# Substitutions in a nanobody against a phage SprT-like protein

The starting design was a 114-residue nanobody modelled against the strands and loops of an SprT-like protein, possibly a single domain of it, from an uncultured Caudovirales phage. All structures and binding outcomes here were computed rather than measured.

Target sequence: MEVPTQASPPRDRQRQSSPFMKIPTQFQLAGSTWTVTQIQDYNLLGSCNRDTRQILLKKNVMQEVKEQTFYHELVHAIYYMLGRDEHDEKEVDVIATFLHHFLQTAKY

Starting nanobody: QVQLVESGGGLVQVGGSLRLSCVVSGSTFSGYLIGWYRQAPGKRREMVADIISEEHINYAGSVKGRFTISRDNAKKTSYLQMNNVKPEDTGVYYCRLEPYRDYWGQGTQVTVSS

The predicted pose of the binder on its target:
């Protein structure tokens, strides 16, 4: 399954909407606290650790990549909280991409 | 072909100290999280401490202030300094390196005697 082509194809003024989506430093899922830490010399784009409830992100990447990675790891965290220990990476990536795109484009 | 070899376990008296080592081969080491876990008889394996750098270290509440985790990237080694040990620290100690989350070596036995 291919990830939908880009939340961010180069488009005139629309390419500049929402470059400042915040990545949290912590959040709650079902009453459990998860932490998010950006790491300077990390060898992965990101990771999700079920045992410690931590998401690690590589600090020095483009913001769009960091955001997509965060949502990818958030989907893993949600699956862990649902009691699922095996995750299909393609499914995770697709859900994360749609979630990220929804959040970038939603109007209030 | 990653290998994680834990060592340094043994018998230690309550209140004593012990230093465990985890040597990694067959993988890069720098820039990956390495963690220590332990398993007592009849209990689940639990996280003890993990480290990616001196600025990013986590401890389980039960060992904070007594144990110190460190790493030497040149030697591809992590150390767990166990001070003021208690009977509840008895168990088999394992290390684990990202991204090899499902790999568990033989571990090293720590036994705290009164």
């Amino acid at each position: 399954m291919e990830v939908p082509t880009q939340a961010s194809p180069p488009r005139d003024r629309q390419r500049q909407s929402s470059p400042f989506m915040k990545i949290p430093t912590q959040f709650q899922l079902a009453g459990s606290t998860w932490t998010v830490t950006q790491i300077q010399d990390y060898n992965l784009l990101g990771s999700c650790n079920r045992d410690t409830r931590q998401i690690l992100l590589k600090k020095n990447v483009m913001q769009e990549v960091k955001e997509q990675t965060f949502y990818h790891e958030l989907v893993h965290a949600i699956y862990y909280m649902l009691g699922r220990d095996e995750h299909d990476e393609k499914e995770v990536d697709v859900i994360a991409t749609f979630l990220h795109h929804f959040l970038q484009t939603a109007k209030y | 072909q990653v290998q994680l070899v834990e060592s340094g376990g043994g018998l230690v008296q309550v209140g004593g100290s012990l230093r465990l080592s985890c040597v990694v081969s067959g993988s890069t080491f720098s820039g990956y999280l390495i963690g220590w876990y332990r398993q007592a008889p009849g209990k689940r394996r639990e996280m003890v401490a993990d480290i990616i750098s001196e600025e990013h270290i986590n401890y389980a509440g039960s060992v904070k202030g007594r144990f110190t985790i460190s790493r030497d990237n040149a030697k591809k080694t992590s150390y767990l300094q166990m001070n003021n040990v208690k009977p509840e620290d008895t168990g088999v100690y394992y290390c684990r390196l990202e991204p090899y989350r499902d790999y568990w070596g033989q571990g090293t036995q720590v036994t705290v005697s009164s």

Residues are numbered sequentially along each chain, without an antibody numbering scheme. CDR1 lay against the target loop carrying N43 and L44. CDR2 covered target T37, I39 and Y42 and hydrogen-bonded to Q54, while framework residues Y37 and M47 rested on target D51 and T52. In CDR3, R96 formed a salt bridge with target D51, and E98 and R101 supplied hydrogen bonds.

Each design was made from, and compared with, the best one so far, called the baseline.

## Y to G at position 32, I to L at 52, N to H at 58 and R to G at 101

These four substitutions were flagged for a large predicted loss of affinity. The glycines removed Y32, which had packed against target N43 and L44, and R101, which had hydrogen-bonded to target Y80. The CDR2 changes altered residues facing target I39, Y42 and Q54. No reliable pose emerged, and no single substitution could be blamed.

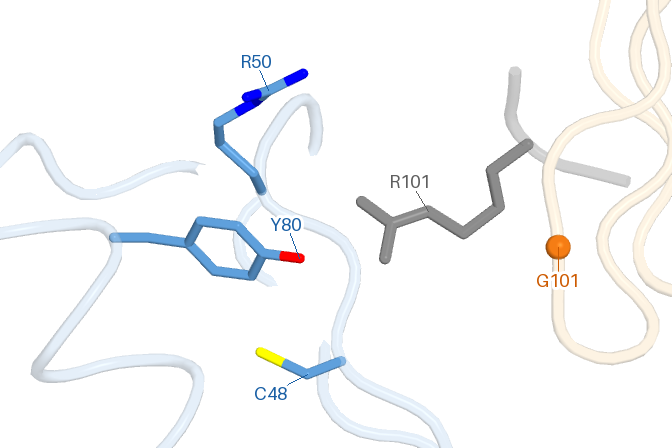
R to G at position 101, overlaid on the baseline pose near target C48, R50 and Y80, with the old side chain gray, the new one orange and target residues blue. Dashes in these pictures mark polar contacts in a single prediction; the text counts only contacts that most of the models share.

## S to M at position 30, D to E at 50, N to D at 58 and E to R at 98

With this set included, the binder was expected to fall far short of the baseline. All four original residues had made hydrogen bonds: S30 to target N43, D50 and N58 to Q54, and E98 to Y42 and S47. The variant could not be placed with confidence, leaving the individual effects unresolved.

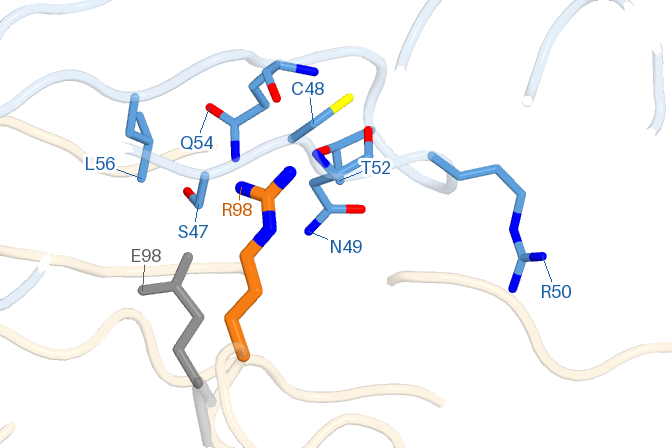
E to R at position 98, overlaid on the baseline pose near target S47, N49 and L56.

## E to K at position 98

The result of K98 alone was much poorer predicted binding. E98 in CDR3 had hydrogen-bonded to target Y42 and S47 and packed against Y42 and L44, whereas the lysine variant had no dependable pose. A long, positive side chain probably suited this site poorly, since it could not accept hydrogen bonds from those hydroxyls.

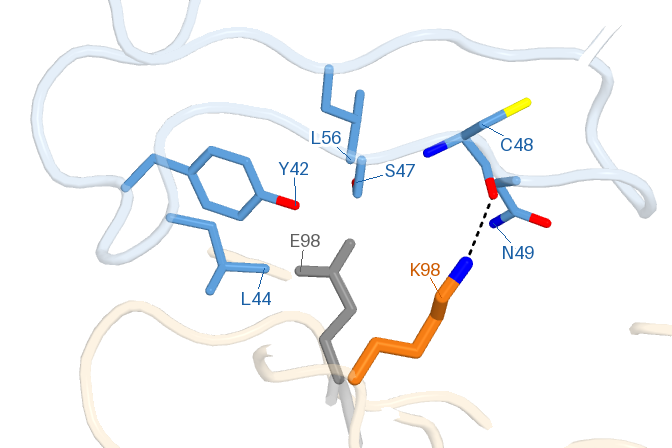
E to K at position 98, with target Y42, L44 and S47.

## S to N at position 30

Given N30, the binder was predicted to bind about as well as the baseline. Both serine and asparagine at this CDR1 position made a backbone hydrogen bond with target N43, which likely explains why the side chain mattered little. The baseline was retained.

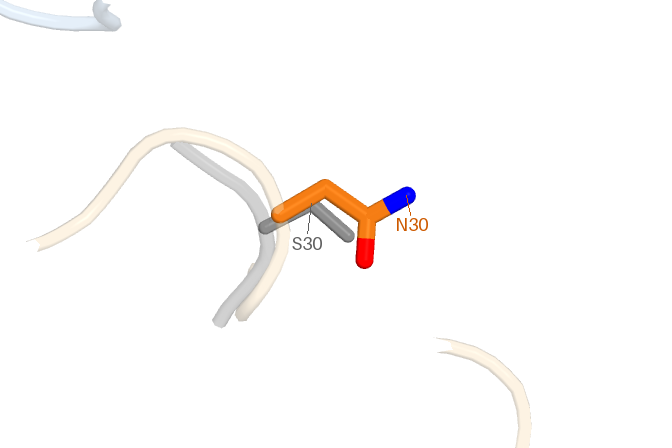
S to N at position 30, with no target residue close enough to be drawn.

## S to N at position 30, I to V at 52, H to Y at 56 and E to D at 98

This combination raised the predicted affinity and became the baseline. In CDR2, Y56 kept the histidine's packing on target T37 and I39, extended it to Q54 and L56, and hydrogen-bonded to Q54. V52 still packed on target I39 and Y42. Binder E55, though unchanged, now lay against target I39 and Q40 and bonded to the Q40 backbone.

Meanwhile, N30 and the shorter D98 only grazed the target, and binder N58 and R101 lost their hydrogen bonds. Broader CDR2 coverage may have outweighed these losses, but no substitution could be credited individually.

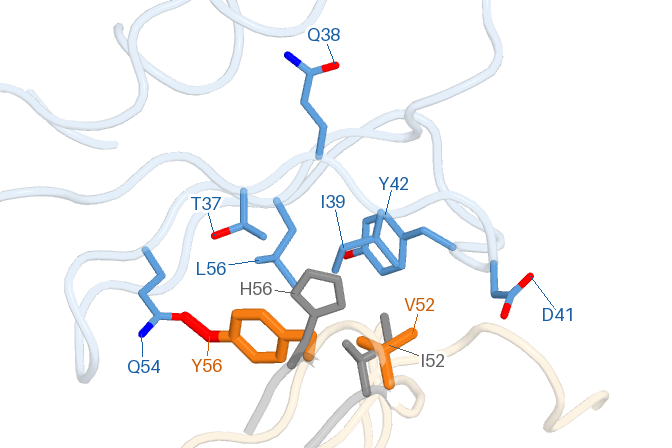
H to Y at position 56 and I to V at position 52, with target T37, I39, Y42, Q54 and L56.

## V to E at position 52

With E52 in place, the modelled binder bound far less well than the baseline. Valine had packed against target I39 and Y42, and the glutamate variant found no convincing pose. Burying a carboxylate against this largely nonpolar patch was probably costly.

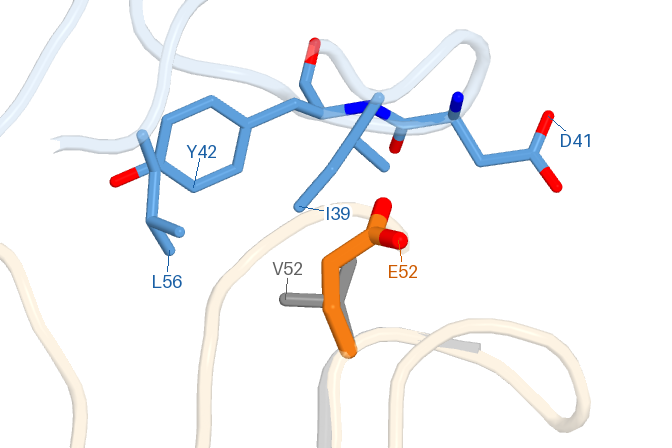
V to E at position 52, overlaid on the baseline pose near target I39, D41 and Y42.

## Y to L at position 32, E to R at 55, Y to S at 56 and N to R at 58

The prediction for this group was a steep drop in affinity. It removed the rings of Y32, on target N43 and L44, and Y56, on the target strands. It also placed arginines at position 55, which had bonded to the backbone of target Q40 and D41, and position 58, beside Q54. Lost aromatic packing was one possible cause, but the pose was too uncertain to tell.

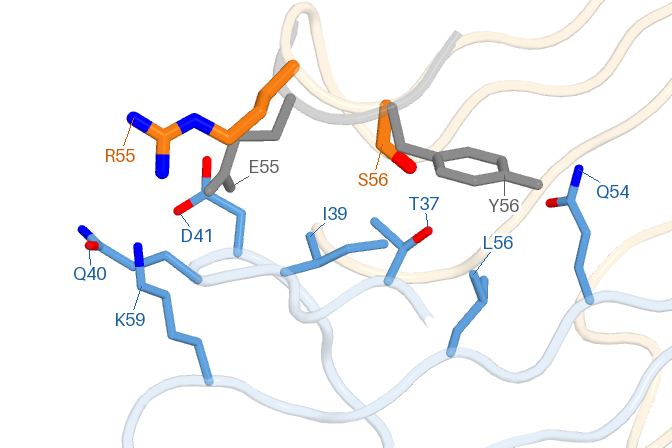
E to R at position 55 and Y to S at position 56, overlaid on the baseline pose near target T37, I39, Q40 and Q54.

## R to L at position 96

Carrying L96, the binder was expected to underperform the baseline. R96 in CDR3 had formed a salt bridge with target D51, while leucine made no consistent contact. Loss of that charge pair was the likely cause.

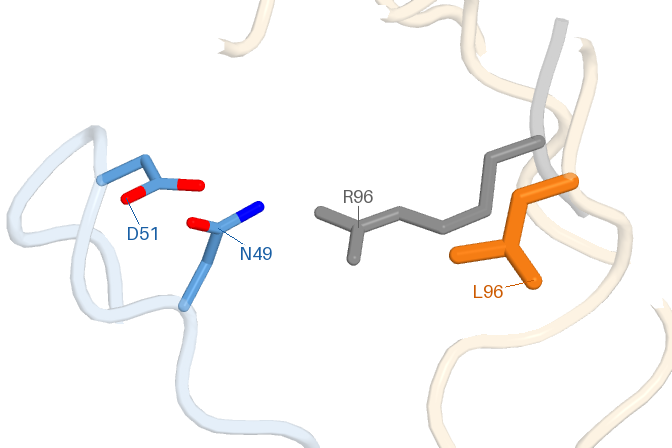
R to L at position 96, with target N49 and D51.

## N to L at position 58

The outcome for L58 was improved predicted binding, and it was carried forward. N58 in CDR2 had only brushed target Q54, whereas leucine packed against both T52 and Q54. Although polar, those residues have carbon-rich surfaces that a nonpolar side chain can cover. This apparently outweighed the loss of binder Y56's packing on Q54.

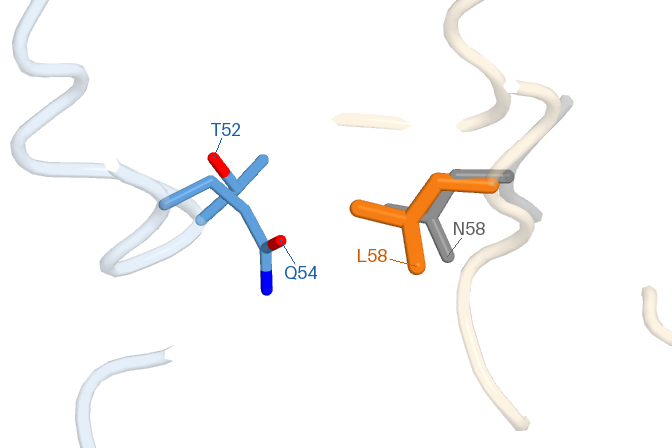
N to L at position 58, with target T52 and Q54.

## E to H at position 55

Given H55, the binder was expected to bind much like the baseline, which was kept. E55 had packed on target I39 and Q40 and bonded to the backbone of Q40 and D41, but its charge sat near that of D41. Histidine removed this likely repulsion and packed and hydrogen-bonded with Q40 alone, while binder S53 gained a bond to D41. The gains and losses seemed to cancel.

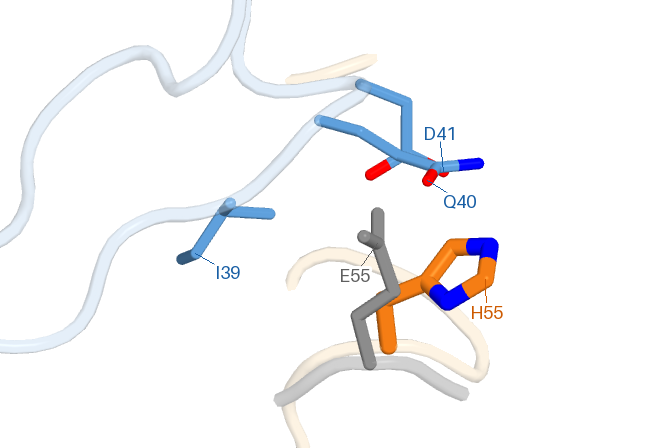
E to H at position 55, with target I39, Q40 and D41.

## G to Q at position 31, E to Q at 55, Y to V at 56 and L to W at 58

Together, these substitutions sharply lowered the predicted affinity. G31 had shared a backbone hydrogen bond with target N43, and the other three had spanned the surface from target Q40 to T52. Valine offered less reach than Y56, and tryptophan much more bulk than L58. Without a trustworthy pose, the responsible change remained unknown.

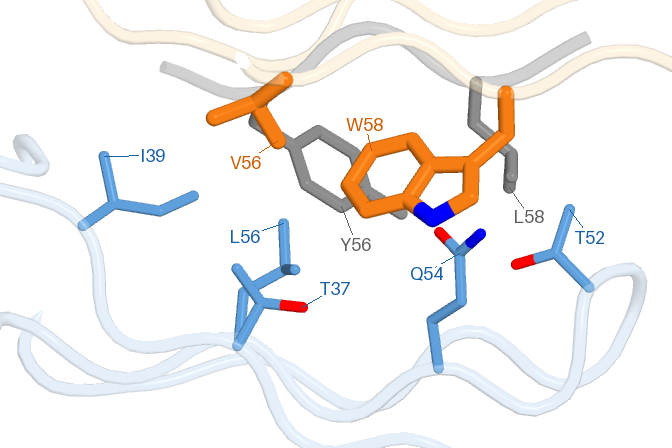
Y to V at position 56 and L to W at position 58, with target T37, I39, T52, Q54 and L56.

## P to R at position 99

With R99 in place, the binder was predicted to outbind the baseline, and it became the new one. P99 in CDR3 had scarcely reached target L44, and arginine made no lasting contact itself. Its neighbour Y100, however, now packed on L44. The benefit was probably indirect, with removal of the rigid proline letting the loop settle differently.

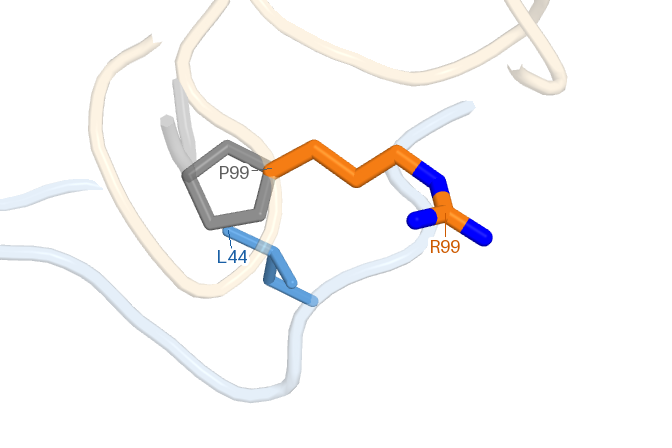
P to R at position 99, with target L44.

## L to M at position 58

M58 was flagged for a predicted loss of affinity. Leucine had packed on target T52 and Q54, but methionine kept only Q54. Branched shape therefore appeared to matter here as well as nonpolar character.

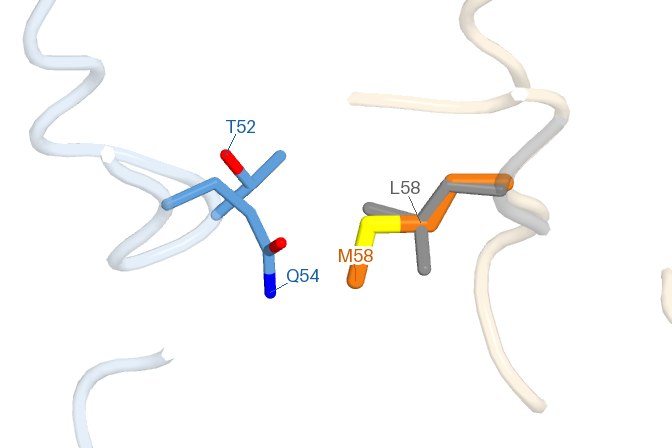
L to M at position 58, with target T52 and Q54.

## G to Q at position 31, Y to F at 32, D to K at 50 and E to R at 55

With these substitutions included, the binder was expected to trail the baseline badly. They altered both CDR1 residues bearing most directly on target N43 and L44. They also reversed the charges of D50, which lightly touched target N49 and T52, and E55, which bonded to the Q40 and D41 backbone. No pose was well supported, so these effects could not be separated.

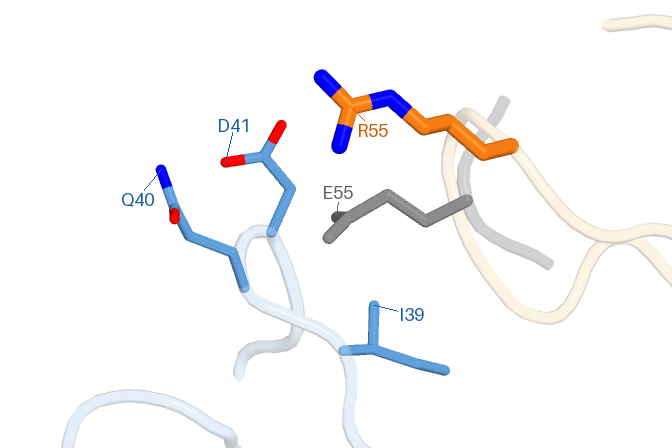
E to R at position 55, overlaid on the baseline pose near target I39, Q40 and D41.

## L to F at position 33

The result of F33 was far poorer predicted binding. L33 in CDR1 had made only marginal contact with target L56, yet the variant lacked a credible pose. That small contact did not explain so large a loss, though the rigid ring may have crowded the interface.

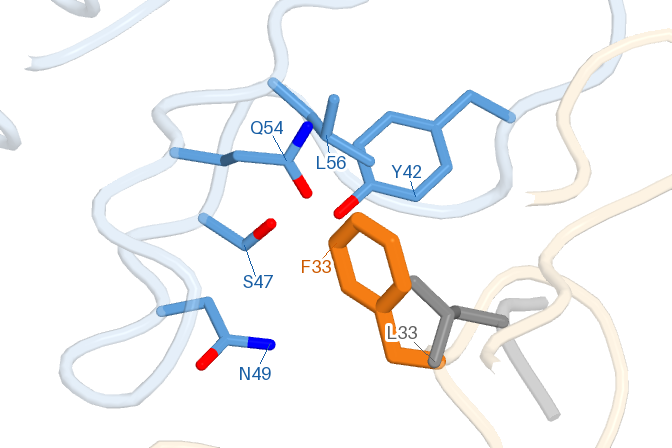
L to F at position 33, with target Y42, S47, N49, Q54 and L56.

## N to D at position 30, V to I at 52, L to N at 58 and D to E at 98

Given these four substitutions, the binder was predicted to bind much worse than the baseline. D30 kept the backbone bond to target N43, I52 still packed on I39 and Y42, and E98 regained hydrogen bonds to Y42 and S47. N58, however, gave up leucine's packing on target T52 and Q54. That loss plausibly contributed, but the contacts did not account for the size of the decline.

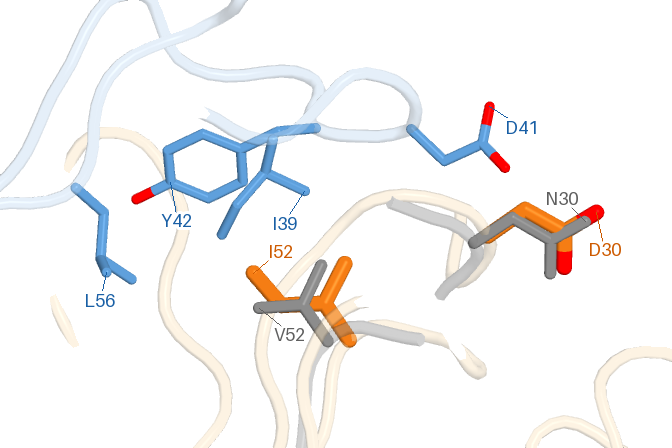
V to I at position 52 and N to D at position 30, with target I39, D41, Y42 and L56.

## The final design

The best design carried S to N at position 30, I to V at 52, H to Y at 56, N to L at 58, E to D at 98 and P to R at 99. Its interface was modelled confidently, and its predicted binding was far better than that of the start.

Final nanobody: QVQLVESGGGLVQVGGSLRLSCVVSGSTFNGYLIGWYRQAPGKRREMVADIVSEEYILYAGSVKGRFTISRDNAKKTSYLQMNNVKPEDTGVYYCRLDRYRDYWGQGTQVTVSS

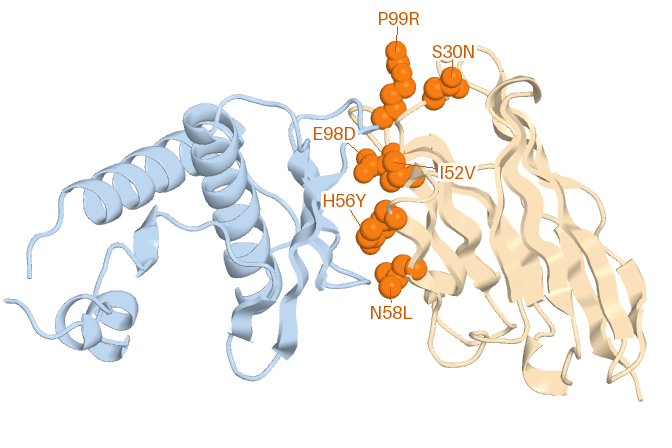
The final complex, with the target pale blue, the binder pale orange and side chains that differ from the start as orange spheres.

## What the target favored

The predictions favored close packing by CDR2: a small nonpolar residue at position 52 on target I39 and Y42, tyrosine at 56 on T37, I39 and L56 with a hydrogen bond to Q54, and leucine at 58 on T52 and Q54. Position 55 accepted glutamate or histidine beside target Q40. The target's N43 and L44 were held by backbone bonds from binder positions 30 and 31 and packing from Y32 and Y100, the latter appearing once arginine replaced proline at 99.

Arginine was preferred to leucine at position 96, although its salt bridge was not among the final design's main contacts. Position 98 was acidic in every design that fared well, but its hydrogen bonds were dispensable. The predictions argued against glutamate at 52, lysine at 98, phenylalanine at 33 and methionine at 58.